The binder covers a largely nonpolar surface on a thermonuclease family protein, formed mainly by strands and edged by loops. It is a helical minibinder of 64 residues, and its first two helices face the target. All structures and binding outcomes described here are computed predictions, not measurements.

Target sequence: MLRIALVSLLVLLAQPATARETMPGPVTATVEKVIDGDTLVVRAAVWPGHSVRVSVRLRGIDAPEMKSRCATERAAARRAKEALAALVGKNPVVLTVITGDKYFGRVLADVAASTGMPLAESMLGRKLVRPYRGGRRTAYCR

Starting binder sequence: MSPKEELEEVFEEYKEKRSFFIEHGGDEKNLNLLRLLIKNRYKGISRHVDDEELIEEFKEALEE

Modelled complex:
């Protein structure tokens, strides 16, 4: 009786792994690499002295593809990547509203520079990326 | 490094960090953050690994 009840309680406490868990943050992260204009590889601090390596996509934007067949898009992608790298510099970033992404090995987050500047909004204001809320991506080239 | 070796490294990292969390009695929010981050690494790597025992063992560890 008690063992059956404990198993049932454990099942009720276990949340489905596919649930869209949202971690509000803030989570400080050091930037290891800028992949492109909307993706970073970081080491996210989970507690003092401990970090986890993770790829982070900037919520709300879609950058031109670095490997596009279109030369114009590849050039735009490099500009976007270089601009994001410059915005980050050698400083940590802060992640908020962290969720799993439908692309494996990546999380989706709001990302701010150490100054508090929102990176996605800065990239949009520079017209280097397009707004994106999910679904079909708009082509950068015909 | 092979995808299997990479998955083994991530699994060892998860076990180490989880053991540290349990030993120090941290906030459950930090454990949930660890799981979120590790799970996304697991999903990305495990698609390329041909070791069903390793995949299932890691999956079970992530669930509790």
């Amino acid at each position: 009786m008690l063992r059956i009840a404990l198993v049932s309680l454990l099942v009720l406490l276990a949340q489905p792994a596919t649930a869209r868990e949202t971690m509000p943050g803030p989570v400080t992260a050091t930037v290891e690499k800028v992949i492109d204009g909307d993706t970073l590889v970081v080491r996210a601090a989970v507690w003092p002295g401990h970090s986890v390596r993770v790829s982070v996509r900037l919520r709300g934007i879609d950058a031109p593809e670095m490997k596009s067949r279109c030369a114009t898009e590849r050039a735009a992608a490099r500009r976007a990547k270089e601009a994001l790298a410059a915005l980050v510099g050698k400083n940590p970033v802060v992640l908020t509203v962290i969720t799993g992404d439908k692309y494996f090995g990546r999380v989706l987050a709001d990302v701010a520079a150490s100054t508090g500047m929102p990176l996605a909004e800065s990239m949009l204001g520079r017209k280097l990326v397009r707004p994106y809320r999910g679904g079909r991506r708009t082509a950068y080239c015909r | 490094m092979s995808p299997k070796e990479e998955l083994e490294e991530v699994f060892e990292e998860y076990k180490e960090k989880r053991s540290f969390f349990i030993e120090h009695g941290g906030d459950e929010k930090n454990l949930n953050l660890l799981r979120l981050l590790i799970k996304n690494r697991y999903k990305g790597i495990s698609r390329h690994v041909d070791d069903e025992e390793l995949i299932e063992e890691f999956k079970e560890a992530l669930e509790e």

At the start, binder helix 1 lies against target W47, H50 and V52, while helix 2 runs from target W47 and M23 across to F104 through V107. Each variant is made from the best design so far and compared with it, and a substitution is carried forward only where stated.

## Variant 1: N30→I

Binder N30, in helix 2, rests against target W47. Introduced into this binder, N30→I is predicted to be neutral for binding. Isoleucine keeps the W47 contact, and binder F21 and L36 pick up target H50 and T99 respectively, apparently to no net benefit.

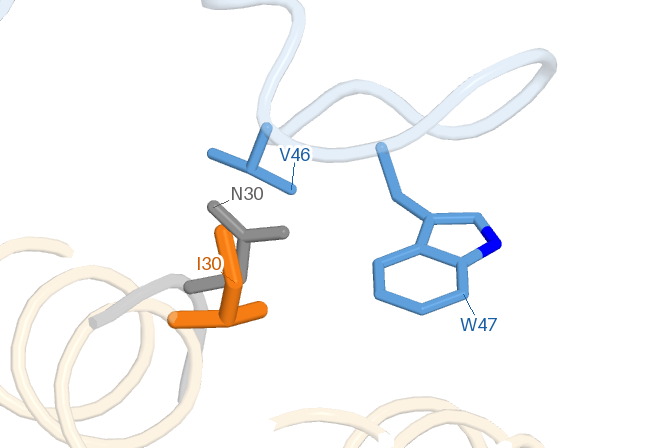
N30→I beside target V46 and W47, with the old side chain in gray, the new one in orange and target residues in blue. Dashes in these pictures mark polar contacts in a single prediction; the text follows the consensus of the predictions, so the two can differ.

## Variant 2: R41→A

Binder R41, in helix 2, sits near the like charge of target R53. The computed verdict on R41→A is that binding holds steady. Alanine only grazes target G105, so any relief of repulsion may be offset by losing the long side chain.

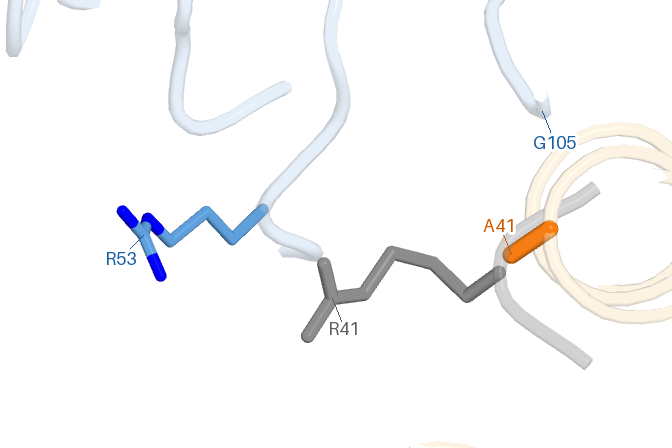
R41→A with target R53 and G105.

## Variant 3: L36→V

Binder L36, midway along helix 2, contacts target M23 and I98. In this binder, L36→V reduces predicted binding. The variant cannot be placed reliably on the target, but valine is probably too short to span both partners, and it suits a helix less well.

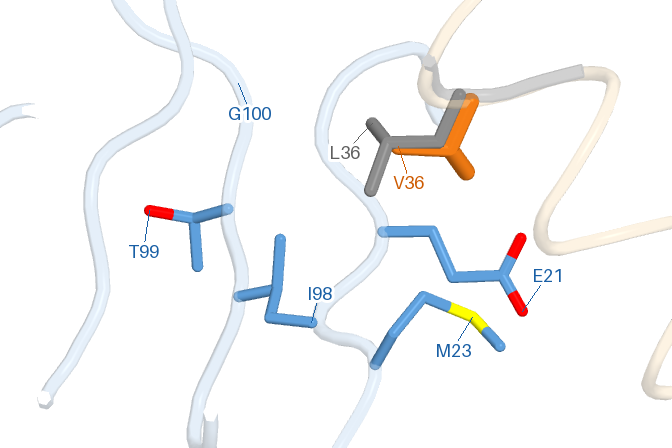
L36→V near target M23, I98 and T99.

## Variant 4: L33→R

Binder L33, in helix 2, nestles among target M23, V27 and V46. After L33→R, modelled binding is greatly reduced. No dependable bound arrangement emerges, and the likely cause is the cost of burying a charge among nonpolar side chains.

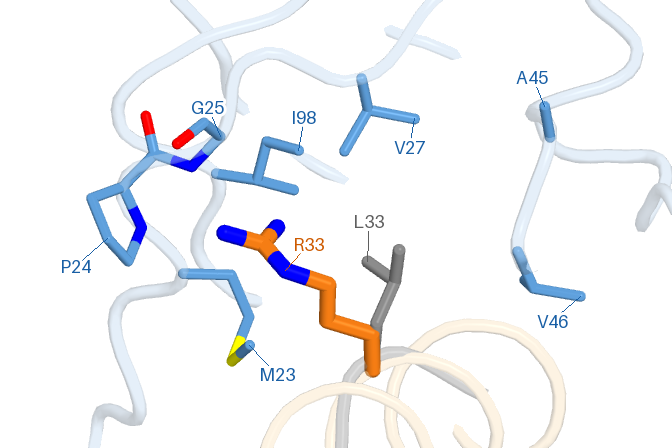
L33→R, laid onto the earlier design's pose, among target M23, V27 and V46.

## Variant 5: L37→M

One turn along, binder L37 lies on the target strand residues V52 and V54. With L37→M, binding is expected to decrease relative to the best design so far. The new contacts are uncertain, though flexible methionine may fit the two valines less snugly than branched leucine.

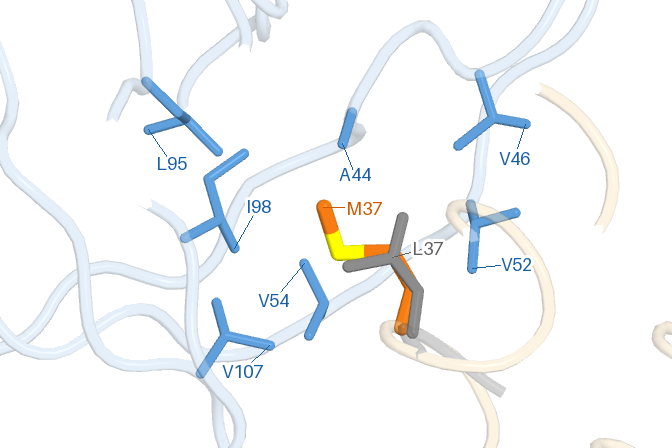
L37→M facing target V52, V54 and V107.

## Variant 6: L33→F

L33→F puts an aromatic ring where the binder's leucine meets target M23, V27 and V46. The predicted outcome for engagement of the target is a loss. The pose is unresolved, but since phenylalanine is also nonpolar, size or shape seems to matter here too.

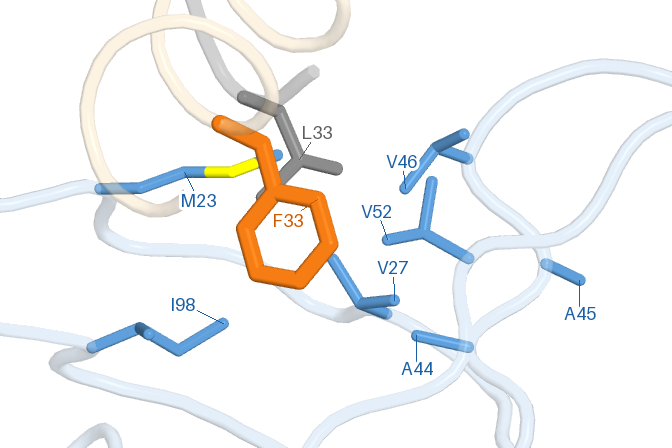
L33→F with target M23, V27 and V46.

## Variant 7: L34→V

Binder L34, in helix 2, only brushes target V46 and V52. Introducing L34→V is a setback for predicted binding. The model settles on no clear complex, and such light contacts explain little. Valine's branch close to the backbone may unsettle the helix.

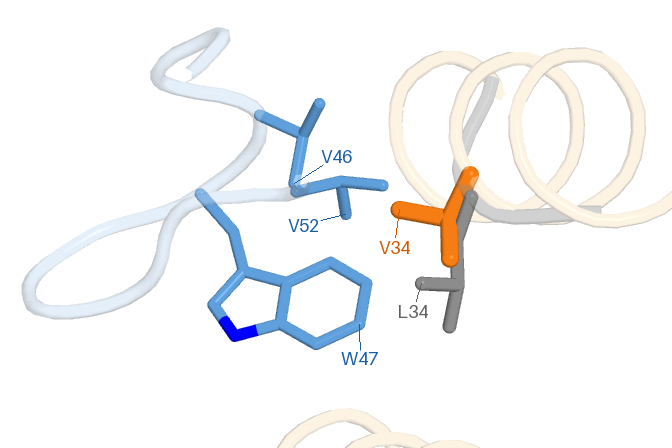
L34→V near target V46, W47 and V52.

## Variant 8: G26→V

Binder G26, in the loop between helices 1 and 2, makes no lasting contact with the target. For G26→V, the computed verdict is improved binding. Valine reaches target W47, probably covering part of the indole ring that glycine leaves exposed. The substitution is carried forward.

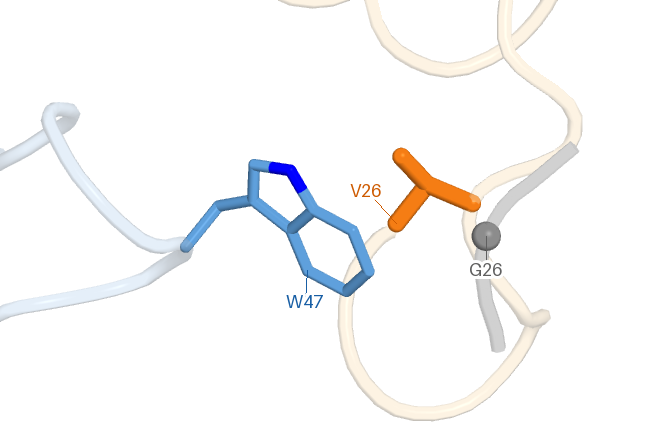
G26→V beside target W47.

## Variant 9: L33→Y

L33→Y brings a phenol to the binder position enclosed by target M23, V27 and V46. In this binder, it sharply reduces predicted binding. There is no trustworthy pose to inspect, but tyrosine plausibly combines excess bulk with a hydroxyl that is costly to bury.

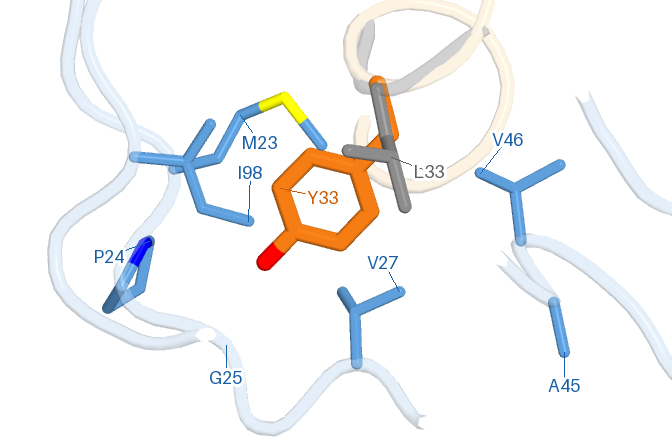
L33→Y among target M23, V27 and V46.

## Variant 10: N32→L

Binder N32, in helix 2, touches target M23. After N32→L, modelled binding is much weaker. Leucine still touches M23 and would seem a natural partner for methionine, so the contacts do not explain the loss.

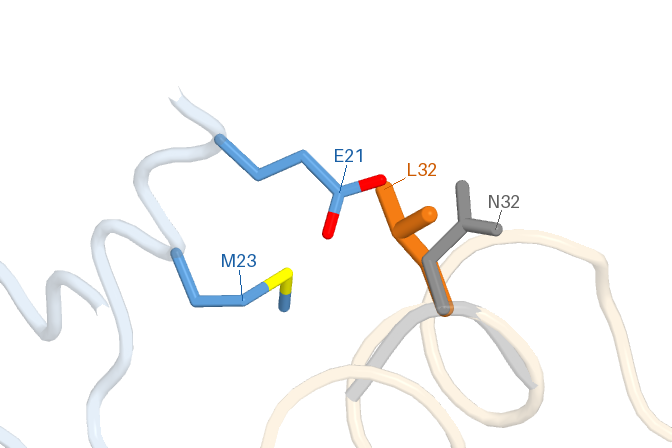
N32→L with target E21 and M23.

## Variant 11: F21→Y

Binder F21, in helix 1, presses against target V46 and W47. With F21→Y, binding is expected to fall far below that of the best design so far. The variant's placement is uncertain. Its added hydroxyl may crowd the site or shed water without finding a hydrogen-bond partner.

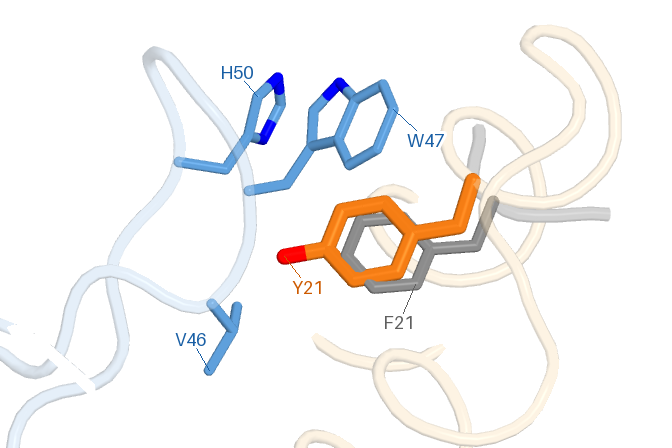
F21→Y beside target V46, W47 and H50.

## Variant 12: L37→R

L37→R replaces the binder leucine lying across target V52 and V54 with a charged residue. The predicted outcome is a large loss of engagement. No convincing complex is found, presumably because the valines offer nothing to compensate a buried guanidinium group.

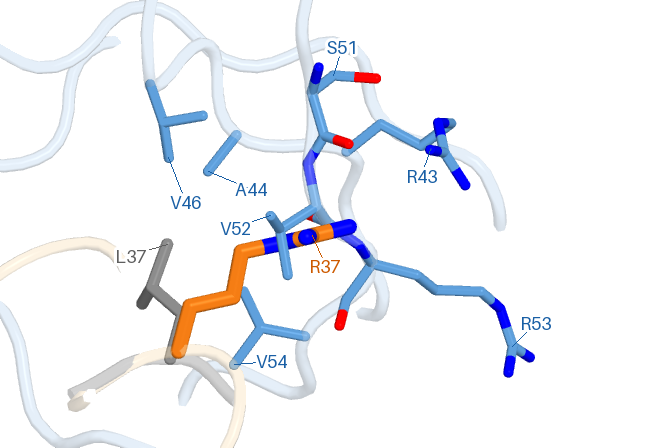
L37→R, superimposed on the earlier design's pose, with target V52, R53 and V54.

## Variant 13: L34→I

L34→I swaps in an isomer where the binder skims target V46 and V52. Introduced here, it is a major setback for predicted binding, and the pose is undetermined. Isoleucine, like valine, branches at the β-carbon, which suggests a problem with the binder's own helix or packing.

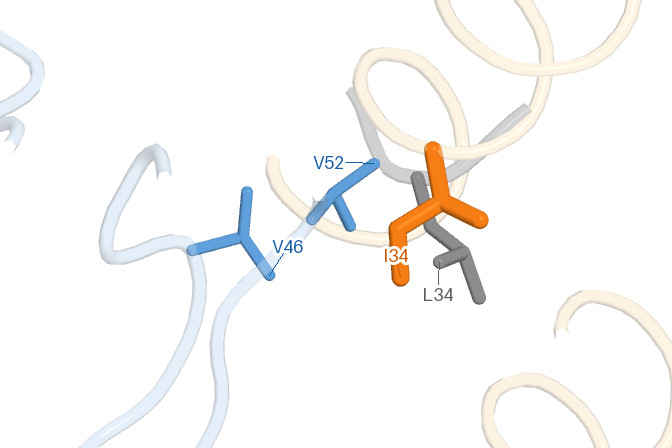
L34→I near target V46 and V52.

## Variant 14: N40→Q

Binder N40, in helix 2, now hydrogen-bonds to the backbone of target D101 and contacts R106 and V107. The computed verdict on N40→Q is greatly improved binding, and the substitution is kept.

Glutamine retains the D101 bond and lies against target G100, G105 and R106. Binder R41 and K43 gain hydrogen bonds to the target backbone at R53 and D101 respectively, while binder L36 loses target I98. The extra methylene may fill the site better and let this end of the helix reseat.

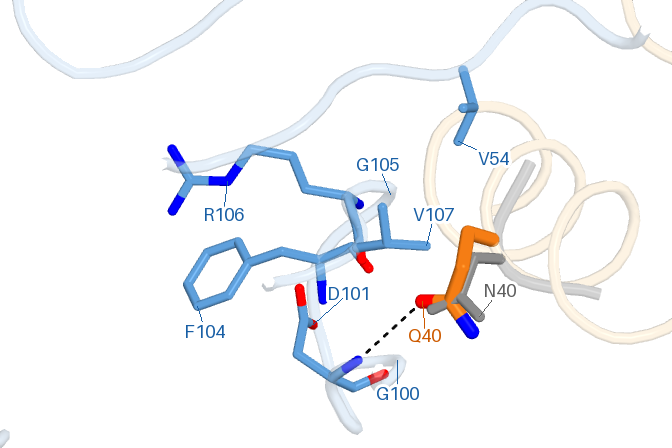
N40→Q among target G100, D101, G105, R106 and V107.

## Variant 15: D27→P

Binder D27 follows V26 in the loop and has no persistent target partner. In this binder, D27→P boosts predicted binding. Proline settles against target W47, and binder N30 gains a hydrogen bond to the backbone of target V46. The ring probably both supplies nonpolar surface and stiffens the loop. It is carried forward with V26 and Q40.

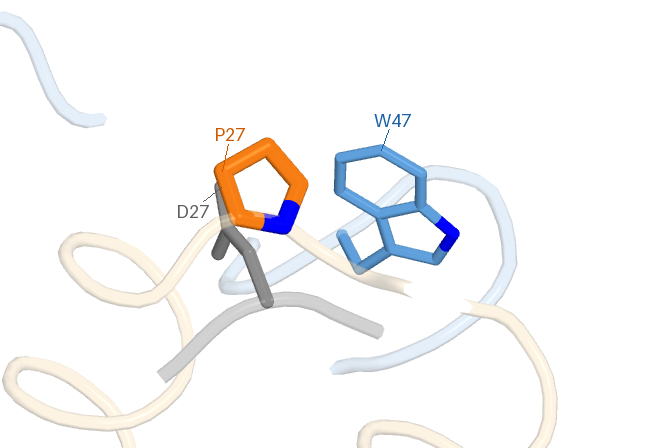
D27→P beside target W47.

## Variant 16: Q40→I

Binder Q40 contacts target G100, R106 and V107 and bonds to the D101 backbone. After Q40→I, modelled binding is essentially unchanged, so glutamine stays. Isoleucine gives up the hydrogen bond but keeps the packing and adds target G105, while binder R41 reaches target V54. Packing can apparently stand in for the polar interaction.

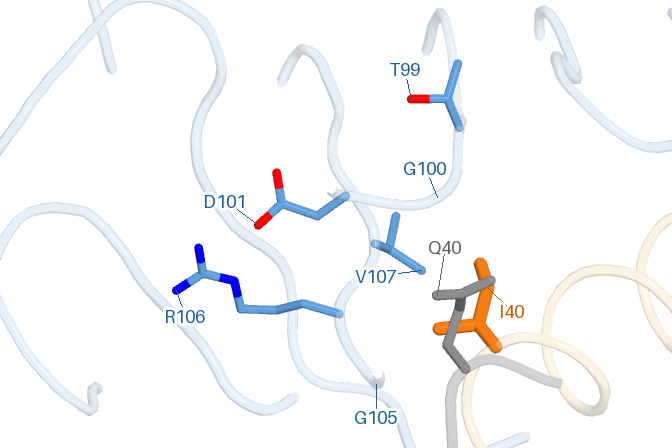
Q40→I with target G100, D101, G105, R106 and V107.

## Variant 17: R41→D

Binder R41 hydrogen-bonds to the backbone of target R53, despite their like charges. With R41→D, binding is expected to drop steeply. The bound geometry is unclear. Although its charge complements R53, aspartate is short, is a poor helix former and cannot donate that hydrogen bond, any of which may contribute.

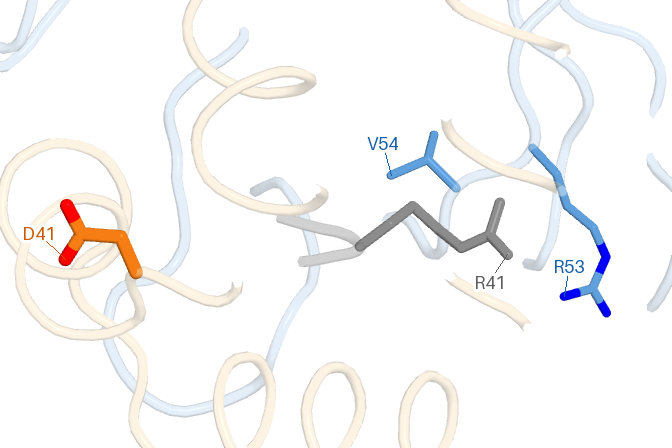
R41→D, laid onto the earlier design's pose, with target R53 and V54.

## Variant 18: E63→D

Binder E63, in helix 3, has no regular contact with the target. The predicted outcome of E63→D is no appreciable change in engagement. Aspartate likewise finds no stable partner, as befits a position outside the interface.

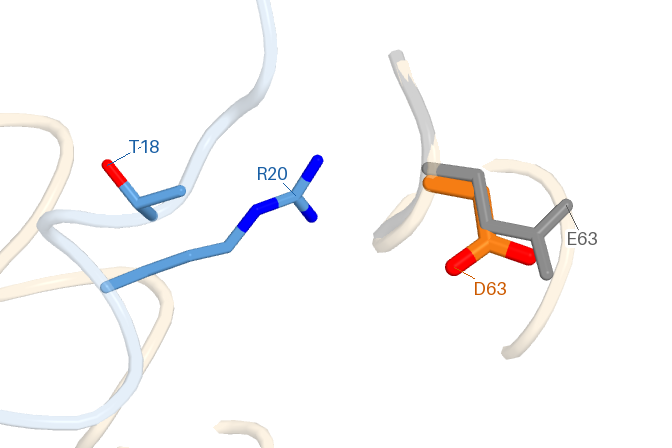
E63→D with target T18 and R20.

## Variant 19: K43→R

Binder K43, in helix 2, at this stage only grazes target K102. Introducing K43→R is neutral for predicted binding. Arginine brushes target D101 and K102, probably too lightly for an exchange of positive side chains to matter.

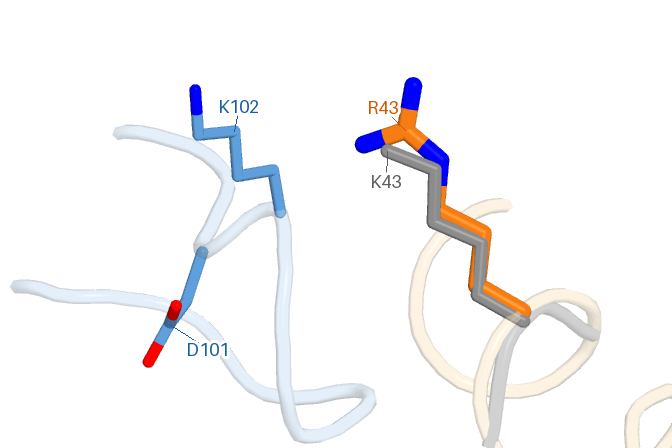
K43→R near target D101 and K102.

## The best design and what the target favors

The best design overall is variant 15, which carries G26→V/D27→P/N40→Q. It is predicted to bind far better than the starting design, and its interface is modelled with confidence.

Final binder sequence: MSPKEELEEVFEEYKEKRSFFIEHGVPEKNLNLLRLLIKQRYKGISRHVDDEELIEEFKEALEE

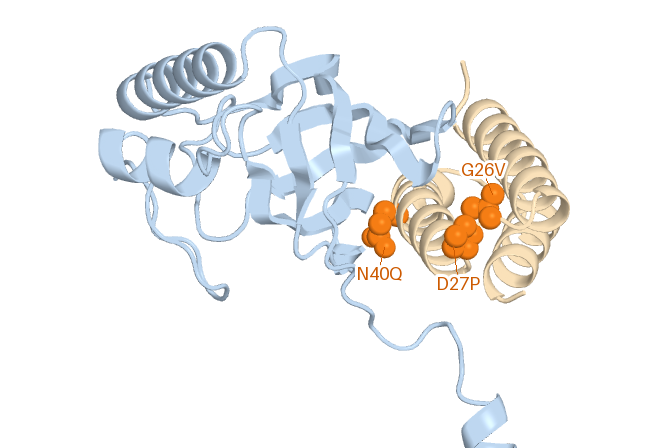
The final complex, with the target in pale blue, the binder in pale orange and the side chains that differ from the start as orange spheres.

The predictions favor a closely fitted set of leucines on binder helix 2: L33 against target M23, V27 and V46, L36 against M23, and L37 against V52 and V54. Binder L34 is also best left as leucine, despite its scant contact. Target W47 is best surrounded by nonpolar groups, here binder F21, V26 and P27, while binder N30 bonds to the neighboring target backbone.

At binder position 40, glutamine or isoleucine is favored, and both reach target G100. Binder N32 is preferred to leucine for reasons the contacts leave open. Arginine serves at position 41, although alanine matches it in the starting design, and positions 43 and 63 accept conservative substitutions.

For predicted binding, the binder substitutions to avoid are arginine at 33 or 37, aromatic rings at 33, methionine at 37, tyrosine at 21, leucine at 32, aspartate at 41, valine at 36 and β-branched residues at 34. On this surface, a nonpolar side chain appears to help only when its shape also fits.